User: What chemical problem does this site pose for a binder?

Model: The target, a bacterial DUF493 domain-containing protein, presents hydrophobic strand residues beside loops rich in lysine and serine. A binder has to cover the greasy surface while accommodating charges and hydroxyls nearby. All structures and outcomes here come from prediction, not from binding measurements.

User: The binder is a helical miniprotein of 94 residues, and these are the sequences.

Target: MKEKPKIDYPCEWSYTIITTDSDGMMKEVENLLGGKEYILTLSKKSSKGKYTSYNLTIMVKDEEERNSYFQGLQSINLIKFLI

Starting binder: SKKEMQKLKDLKVETLMLISEIADIWAKLSGLSGGKLKFKSAKEAAKNGKILMAYGKRFKKIHETPMSVKDAIKKLEKLYKELEKFEKELEKLQ

Computed backbone of the complex, before any changes:
């Protein structure tokens, strides 16, 4: 997309989490975000079952908060990929 | 469109998961993670590791480079097909 999309804040934002340790990931996400309302939903499993993806949906008030959540989630070692 | 954005998100997830499963196969074939060396040599294991790393970098470039949704989908579909072929070549060694 050549044109940068404009995001109207506040809005719901979704992050995709890939992990091999679902229970551990859920605990670390709760430790990070326990004061916020968020939805964490199982999405896909890899063909061999080792990797599981989740969608994390949370209200973000602006770009700074959206980026702050991304950076916080990135610090969780149990999250193998964050997109 | 929303449909194309969802397809792009699904492709990114599926491609990352495929890369990760191929990395597990490579590690086992390289004599790691409870496996035995199944490549012709440690040099061949390293060569295939570099090929795998290059695929990972290619995904990262697609993910991080501004482009249209249609272009990103096209690039990821090509990457995914190449990863499937690479996985099949590694599986011949199992």
């Amino acid at each position: 997309m050549k044109e940068k999309p404009k995001i109207d804040y506040p809005c719901e934002w979704s992050y995709t989490i890939i992990t091999t340790d679902s229970d551990g990931m859920m605990k670390e996400v709760e430790n990070l975000l326990g004061g916020k309302e968020y939805i964490l939903t199982l999405s896909k499993k890899s063909s061999k079952g080792k990797y599981t993806s989740y969608n994390l949906t949370i209200m973000v008030k602006d770009e700074e908060e959206r980026n702050s959540y991304f950076q916080g989630l990135q610090s969780i070692n149990l999250i193998k990929f964050l997109i | 469109s929303k449909k194309e954005m969802q397809k792009l998100k699904d492709l990114k997830v599926e491609t990352l998961m495929l890369i990760s499963e191929i990395a597990d196969i490579w590690a086992k074939l390289s004599g790691l993670s409870g496996g035995k060396l199944k490549f012709k040599s440690a040099k061949e294991a390293a060569k295939n590791g570099k090929i795998l790393m290059a695929y990972g970098k290619r995904f990262k470039k697609i993910h991080e480079t501004p482009m249209s949704v249609k272009d990103a989908i096209k690039k990821l579909e090509k990457l995914y097909k190449e990863l499937e072929k690479f996985e099949k070549e590694l599986e011949k060694l199992q």

The first trial changes Met17→Glu in the binder's first helix. What happens?

Model: It brings a large predicted loss. Met17 lies against target Ile18, Tyr51, Thr52, Ser53 and the stretch from Lys44 to Ser46. With glutamate, no reliable pose emerges, probably because burying a charge there is costly. The starting design remains the running best.

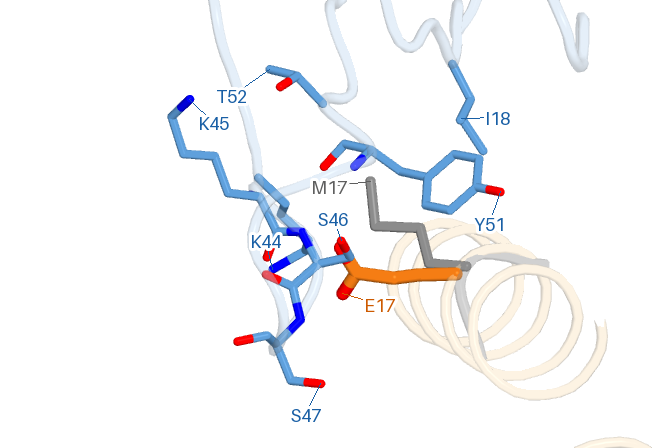
Met17→Glu overlaid on the earlier pose near target Ile18, Lys44 and Tyr51, with the old side chain gray, the new one orange and target residues blue. Only one of the repeated predictions is pictured each time, with dashes for its possible hydrogen bonds; a bond that most other predictions lack is treated as absent in the text.

User: What about Glu21→Gln, on the same helix?

Model: The modelled interface deteriorates sharply. Glu21 hydrogen-bonds to target Ser46 and Ser47 and to the backbone of Ser47 and Lys48. Glutamine leaves the placement uncertain. It is similar in size but neutral, so this loop may prefer a charged acceptor.

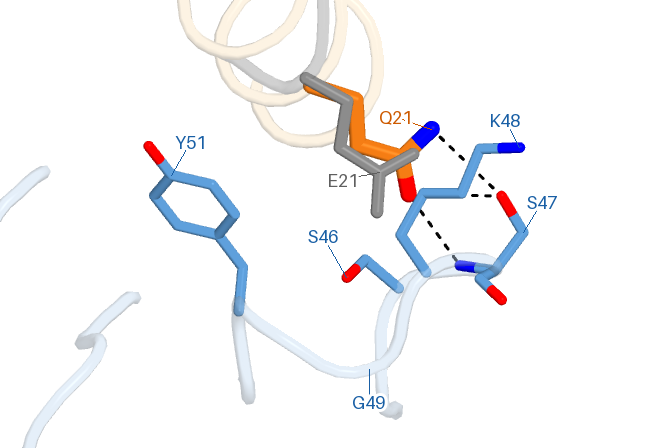
Glu21→Gln beside target Ser46, Ser47 and Lys48.

User: And Ser20→Asp?

Model: This scores far below the running best. Ser20 rests against target Tyr51, and the aspartate variant has no dependable pose. A carboxylate may be hard to keep hydrated so near the ring.

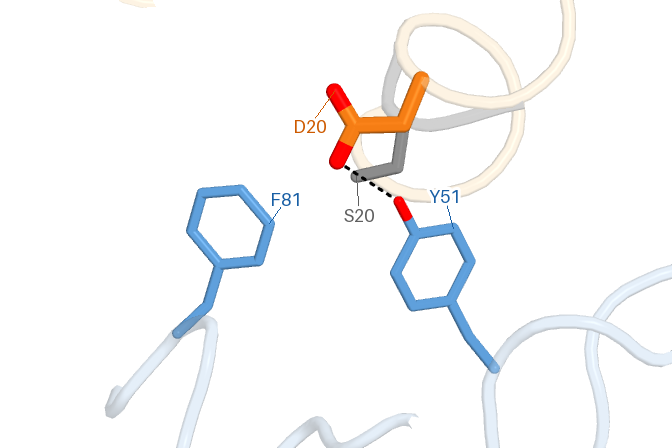
Ser20→Asp near target Tyr51 and Phe81.

User: What does Lys38→Leu do, in a binder loop?

Model: It gives a predicted gain and becomes the running best. Neither side chain touches the target consistently, so the contacts don't explain the result.

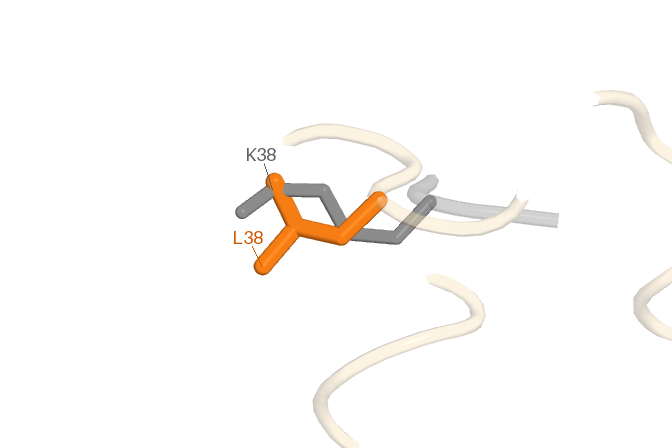
Lys38→Leu, with no target residue close enough to draw.

User: With that kept, how does Leu16→Lys/Met17→Gln fare?

Model: The pair is expected to hurt badly. Leu16 covers target Ile18 and Phe81, and Met17 shares Ile18. The variant cannot be placed with confidence. Both changes put polar groups on a hydrophobic patch, though their effects can't be separated.

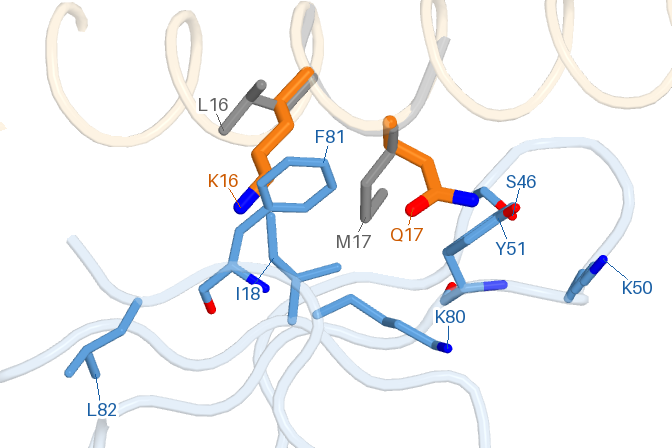
Leu16→Lys/Met17→Gln overlaid on the earlier pose near target Ile18, Tyr51 and Phe81.

User: What about Met17→Phe/Leu93→Lys?

Model: The modelled interface improves, and both changes are carried forward. Phe17 keeps methionine's partners and reaches target Thr52 and Ser53, which Met17 had ceased to touch in the running best. Binder Leu16 adds target Ile83, while binder Glu14 loses its salt bridge to target Lys44. The ring plausibly fills the site better, but position 93, away from the target on the third helix, could also contribute.

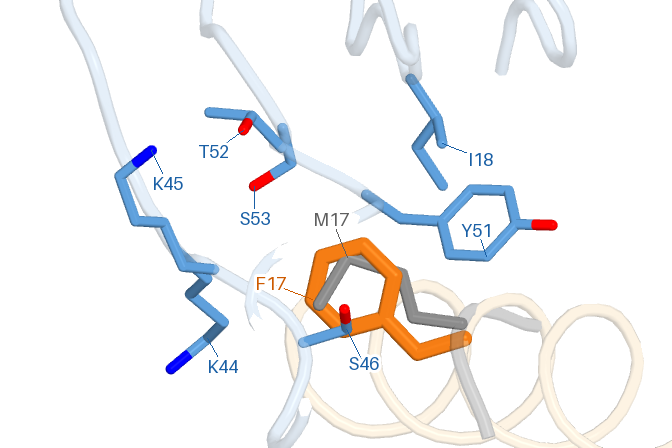
Met17→Phe among target Ile18, Lys44, Tyr51, Thr52 and Ser53.

User: How does Lys12→His, on the first helix, compare?

Model: It scores below the running best. Lys12 leans on target Ile83, which histidine only grazes. Lysine's long hydrocarbon stem probably supplies packing that the shorter side chain cannot.

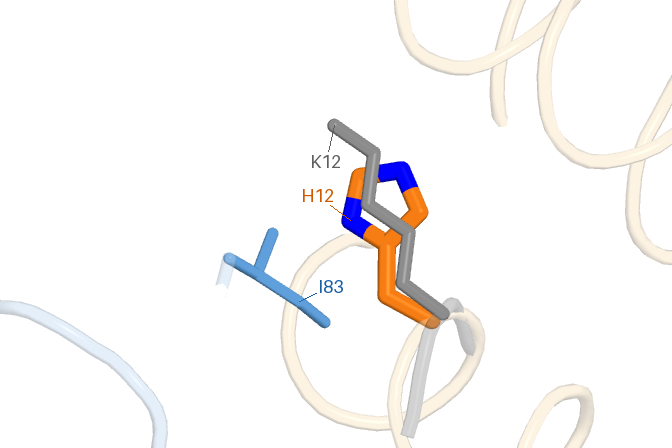
Lys12→His next to target Ile83.

User: And Ser20→Val/Glu21→Tyr?

Model: This is a predicted loss. The binder shifts, with Val20 touching target Ile18, Lys80 and Phe81 as well as Tyr51. Tyr21 lies against target Lys48, Gly49 and Tyr51, without glutamate's hydrogen bonds, and binder Leu16 leaves target Ile83. The added packing apparently fails to repay what is lost.

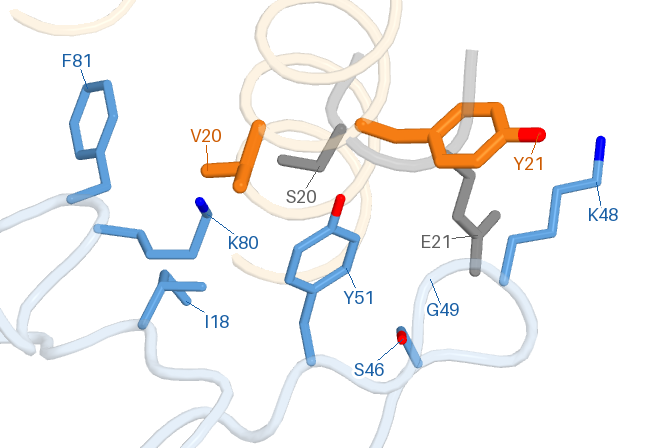
Ser20→Val/Glu21→Tyr near target Ile18, Lys48, Tyr51 and Phe81.

User: What comes of Leu16→Trp/Phe17→Asn?

Model: The variant falls far below the running best. Both original residues cover target Ile18, and with their replacements no convincing pose forms. Tryptophan may be too bulky, asparagine too small and polar, or both.

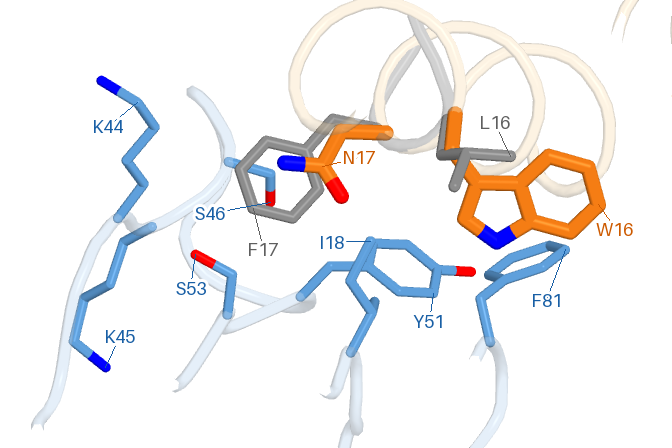
Leu16→Trp/Phe17→Asn overlaid on the earlier pose near target Ile18, Tyr51 and Phe81.

User: And Leu37→Ala, in the binder loop?

Model: The prediction is essentially unchanged. Neither residue makes lasting contact with the target, and the running best keeps Leu37.

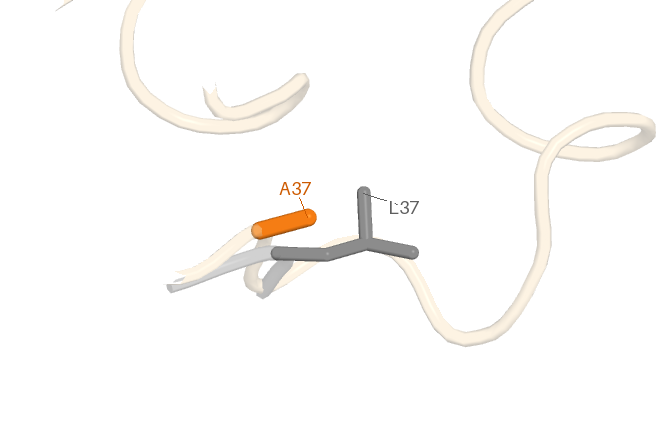
Leu37→Ala, with no target residue within drawing range.

User: What about Phe17→Gln/Ser20→Phe?

Model: A large loss is predicted. Gln17 hydrogen-bonds to the backbone of target Lys44 and Tyr51 but retains packing only with Ser46. Phe20 reaches target Ile18, Tyr51 and Phe81, and binder Glu14 regains its salt bridge. These additions seem a poor substitute for a ring at 17, although bulk at 20 may carry its own cost.

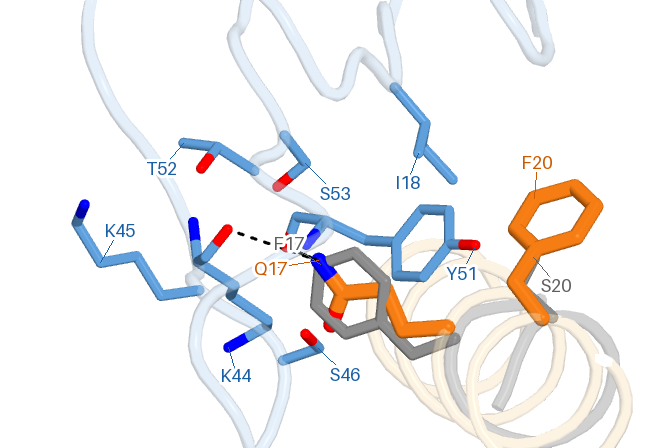
Phe17→Gln/Ser20→Phe near target Ile18, Lys44, Ser46 and Tyr51.

User: How does Phe17→Ile/Glu21→Asn do?

Model: The modelled interface deteriorates severely. The ring's broad packing and glutamate's bonds to the target loop give way to an uncertain pose. Both replacements are shorter and may fail to reach their partners.

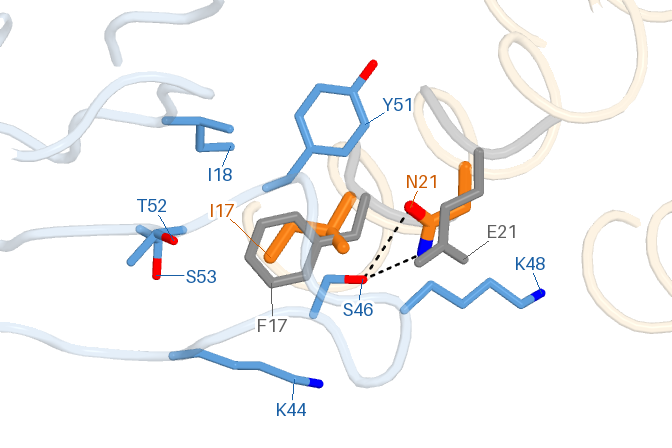
Phe17→Ile/Glu21→Asn near target Ile18, Ser46, Lys48 and Tyr51.

User: And Ser20→Ala/Ala27→Val, both on the first helix?

Model: These are expected to help, and both enter the running best. Ala20 touches target Tyr51 as serine did, while position 27 stays clear of the target. Binder Val13 gains target Lys44, and Glu21 loses its bond to the backbone of target Lys48. Alanine favors helices and has no hydroxyl to bury, which may matter, but neither change is tested alone.

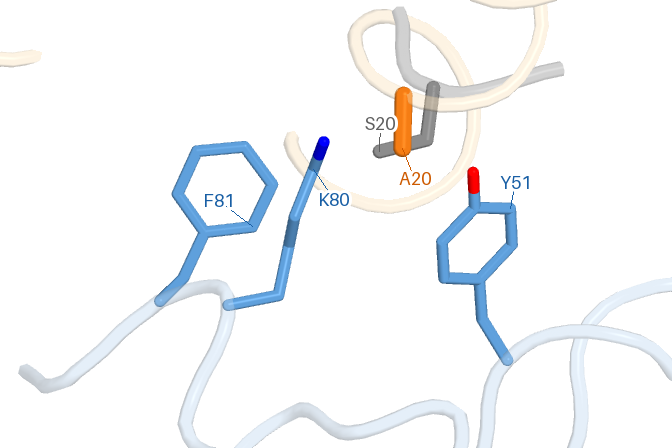
Ser20→Ala near target Tyr51, Lys80 and Phe81.

User: What happens with Leu16→Phe/Phe59→Trp?

Model: It scores well below the running best, by a wide margin. Leu16 and Phe59, the latter on the second helix, both touch target Ile83. Both replacements lose it, though they contact target Phe81. Binder Asp24 also loses its hydrogen bond to target Tyr51, suggesting that the larger rings unsettle the fit.

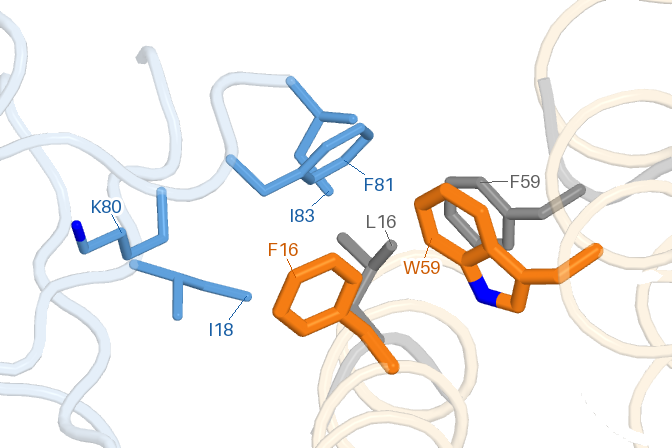
Leu16→Phe/Phe59→Trp near target Ile18, Phe81 and Ile83.

User: And Lys12→His/Glu21→Pro?

Model: The result is a steep predicted loss. His12 still meets target Ile83, and Pro21 meets target Tyr51, by now glutamate's only steady partner. The contacts explain little. Histidine alone cost less in an earlier design, so proline's disruption of helical hydrogen bonding probably adds to the damage.

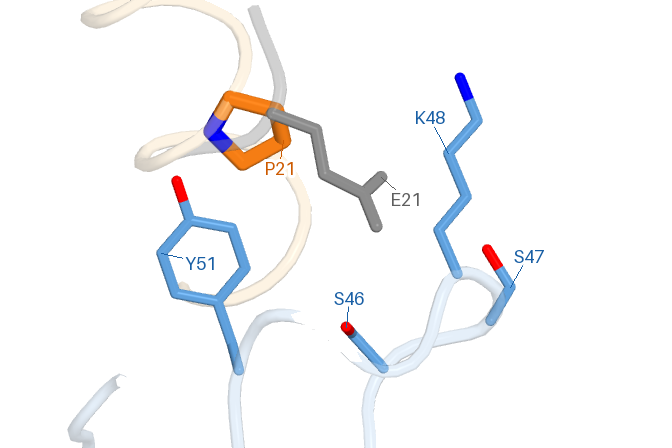
Glu21→Pro beside target Ser46, Ser47, Lys48 and Tyr51.

User: What about Phe17→Ile/Ile25→Leu?

Model: They are expected to hurt considerably. Ile17 keeps target Ile18, Ser46 and Tyr51 but gives up Lys44, Lys45, Thr52 and Ser53. Position 25 has no steady contact either way, and a new salt bridge from binder Glu87 to target Lys48 doesn't compensate. The likeliest reading is that position 17 needs reach as well as hydrophobicity.

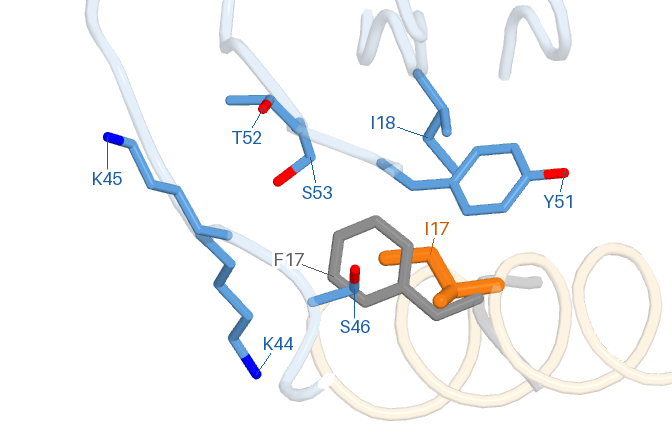
Phe17→Ile among target Ile18, Lys44, Ser46, Tyr51 and Ser53.

User: And Asp10→Ser/Leu16→Ser?

Model: Here the modelled interface deteriorates greatly. Ser10 hydrogen-bonds to target Lys44, where aspartate packed. Ser16 stays near target Ile18 and Phe81 but loses Ile83. Thinner hydrophobic cover is a plausible cause, as is removing a negative charge beside a lysine.

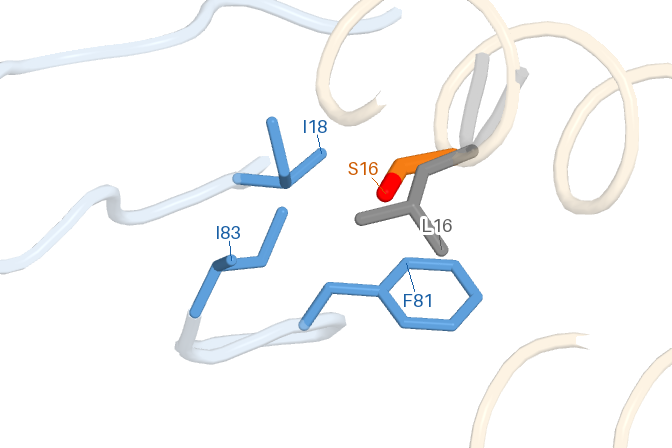
Leu16→Ser near target Ile18, Phe81 and Ile83.

User: Which design comes out best overall?

Model: The one carrying Met17→Phe/Ser20→Ala/Ala27→Val/Lys38→Leu/Leu93→Lys. It scores far above the start, with a confidently predicted interface.

Final binder: SKKEMQKLKDLKVETLFLIAEIADIWVKLSGLSGGKLLFKSAKEAAKNGKILMAYGKRFKKIHETPMSVKDAIKKLEKLYKELEKFEKELEKKQ

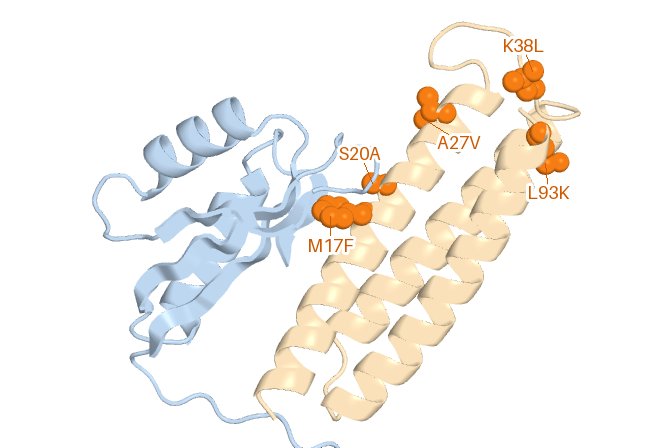
The final complex, with the target pale blue, the binder pale orange and side chains that differ from the start as orange spheres.

User: So what does this target want from a binder?

Model: The predictions favor a helix with a hydrophobic center and polar ends to its contact face. Position 17 suits a large nonpolar side chain, with phenylalanine spanning target Ile18, Lys44 to Ser46 and Tyr51 to Ser53. Leucine at 16 covers target Ile18, Phe81 and Ile83, and binder Lys12, Phe59 and His63 also surround Ile83. Position 20 does well with a small residue against target Tyr51.

At one end, binder Asp10 and Val13 meet target Lys44. At the other, binder Asp24 forms a salt bridge with target Lys50 and a hydrogen bond with Tyr51. Glutamate remains the favored residue at 21, although its loop hydrogen bonds are not steady in the final model.

The predictions argue against glutamate at 17, aspartate at 20, glutamine at 21 and histidine at 12. Less directly, since the evidence comes from paired changes, they disfavor polar or shorter residues at 17, polar or aromatic ones at 16, bulk at 20 and proline within the binding helix.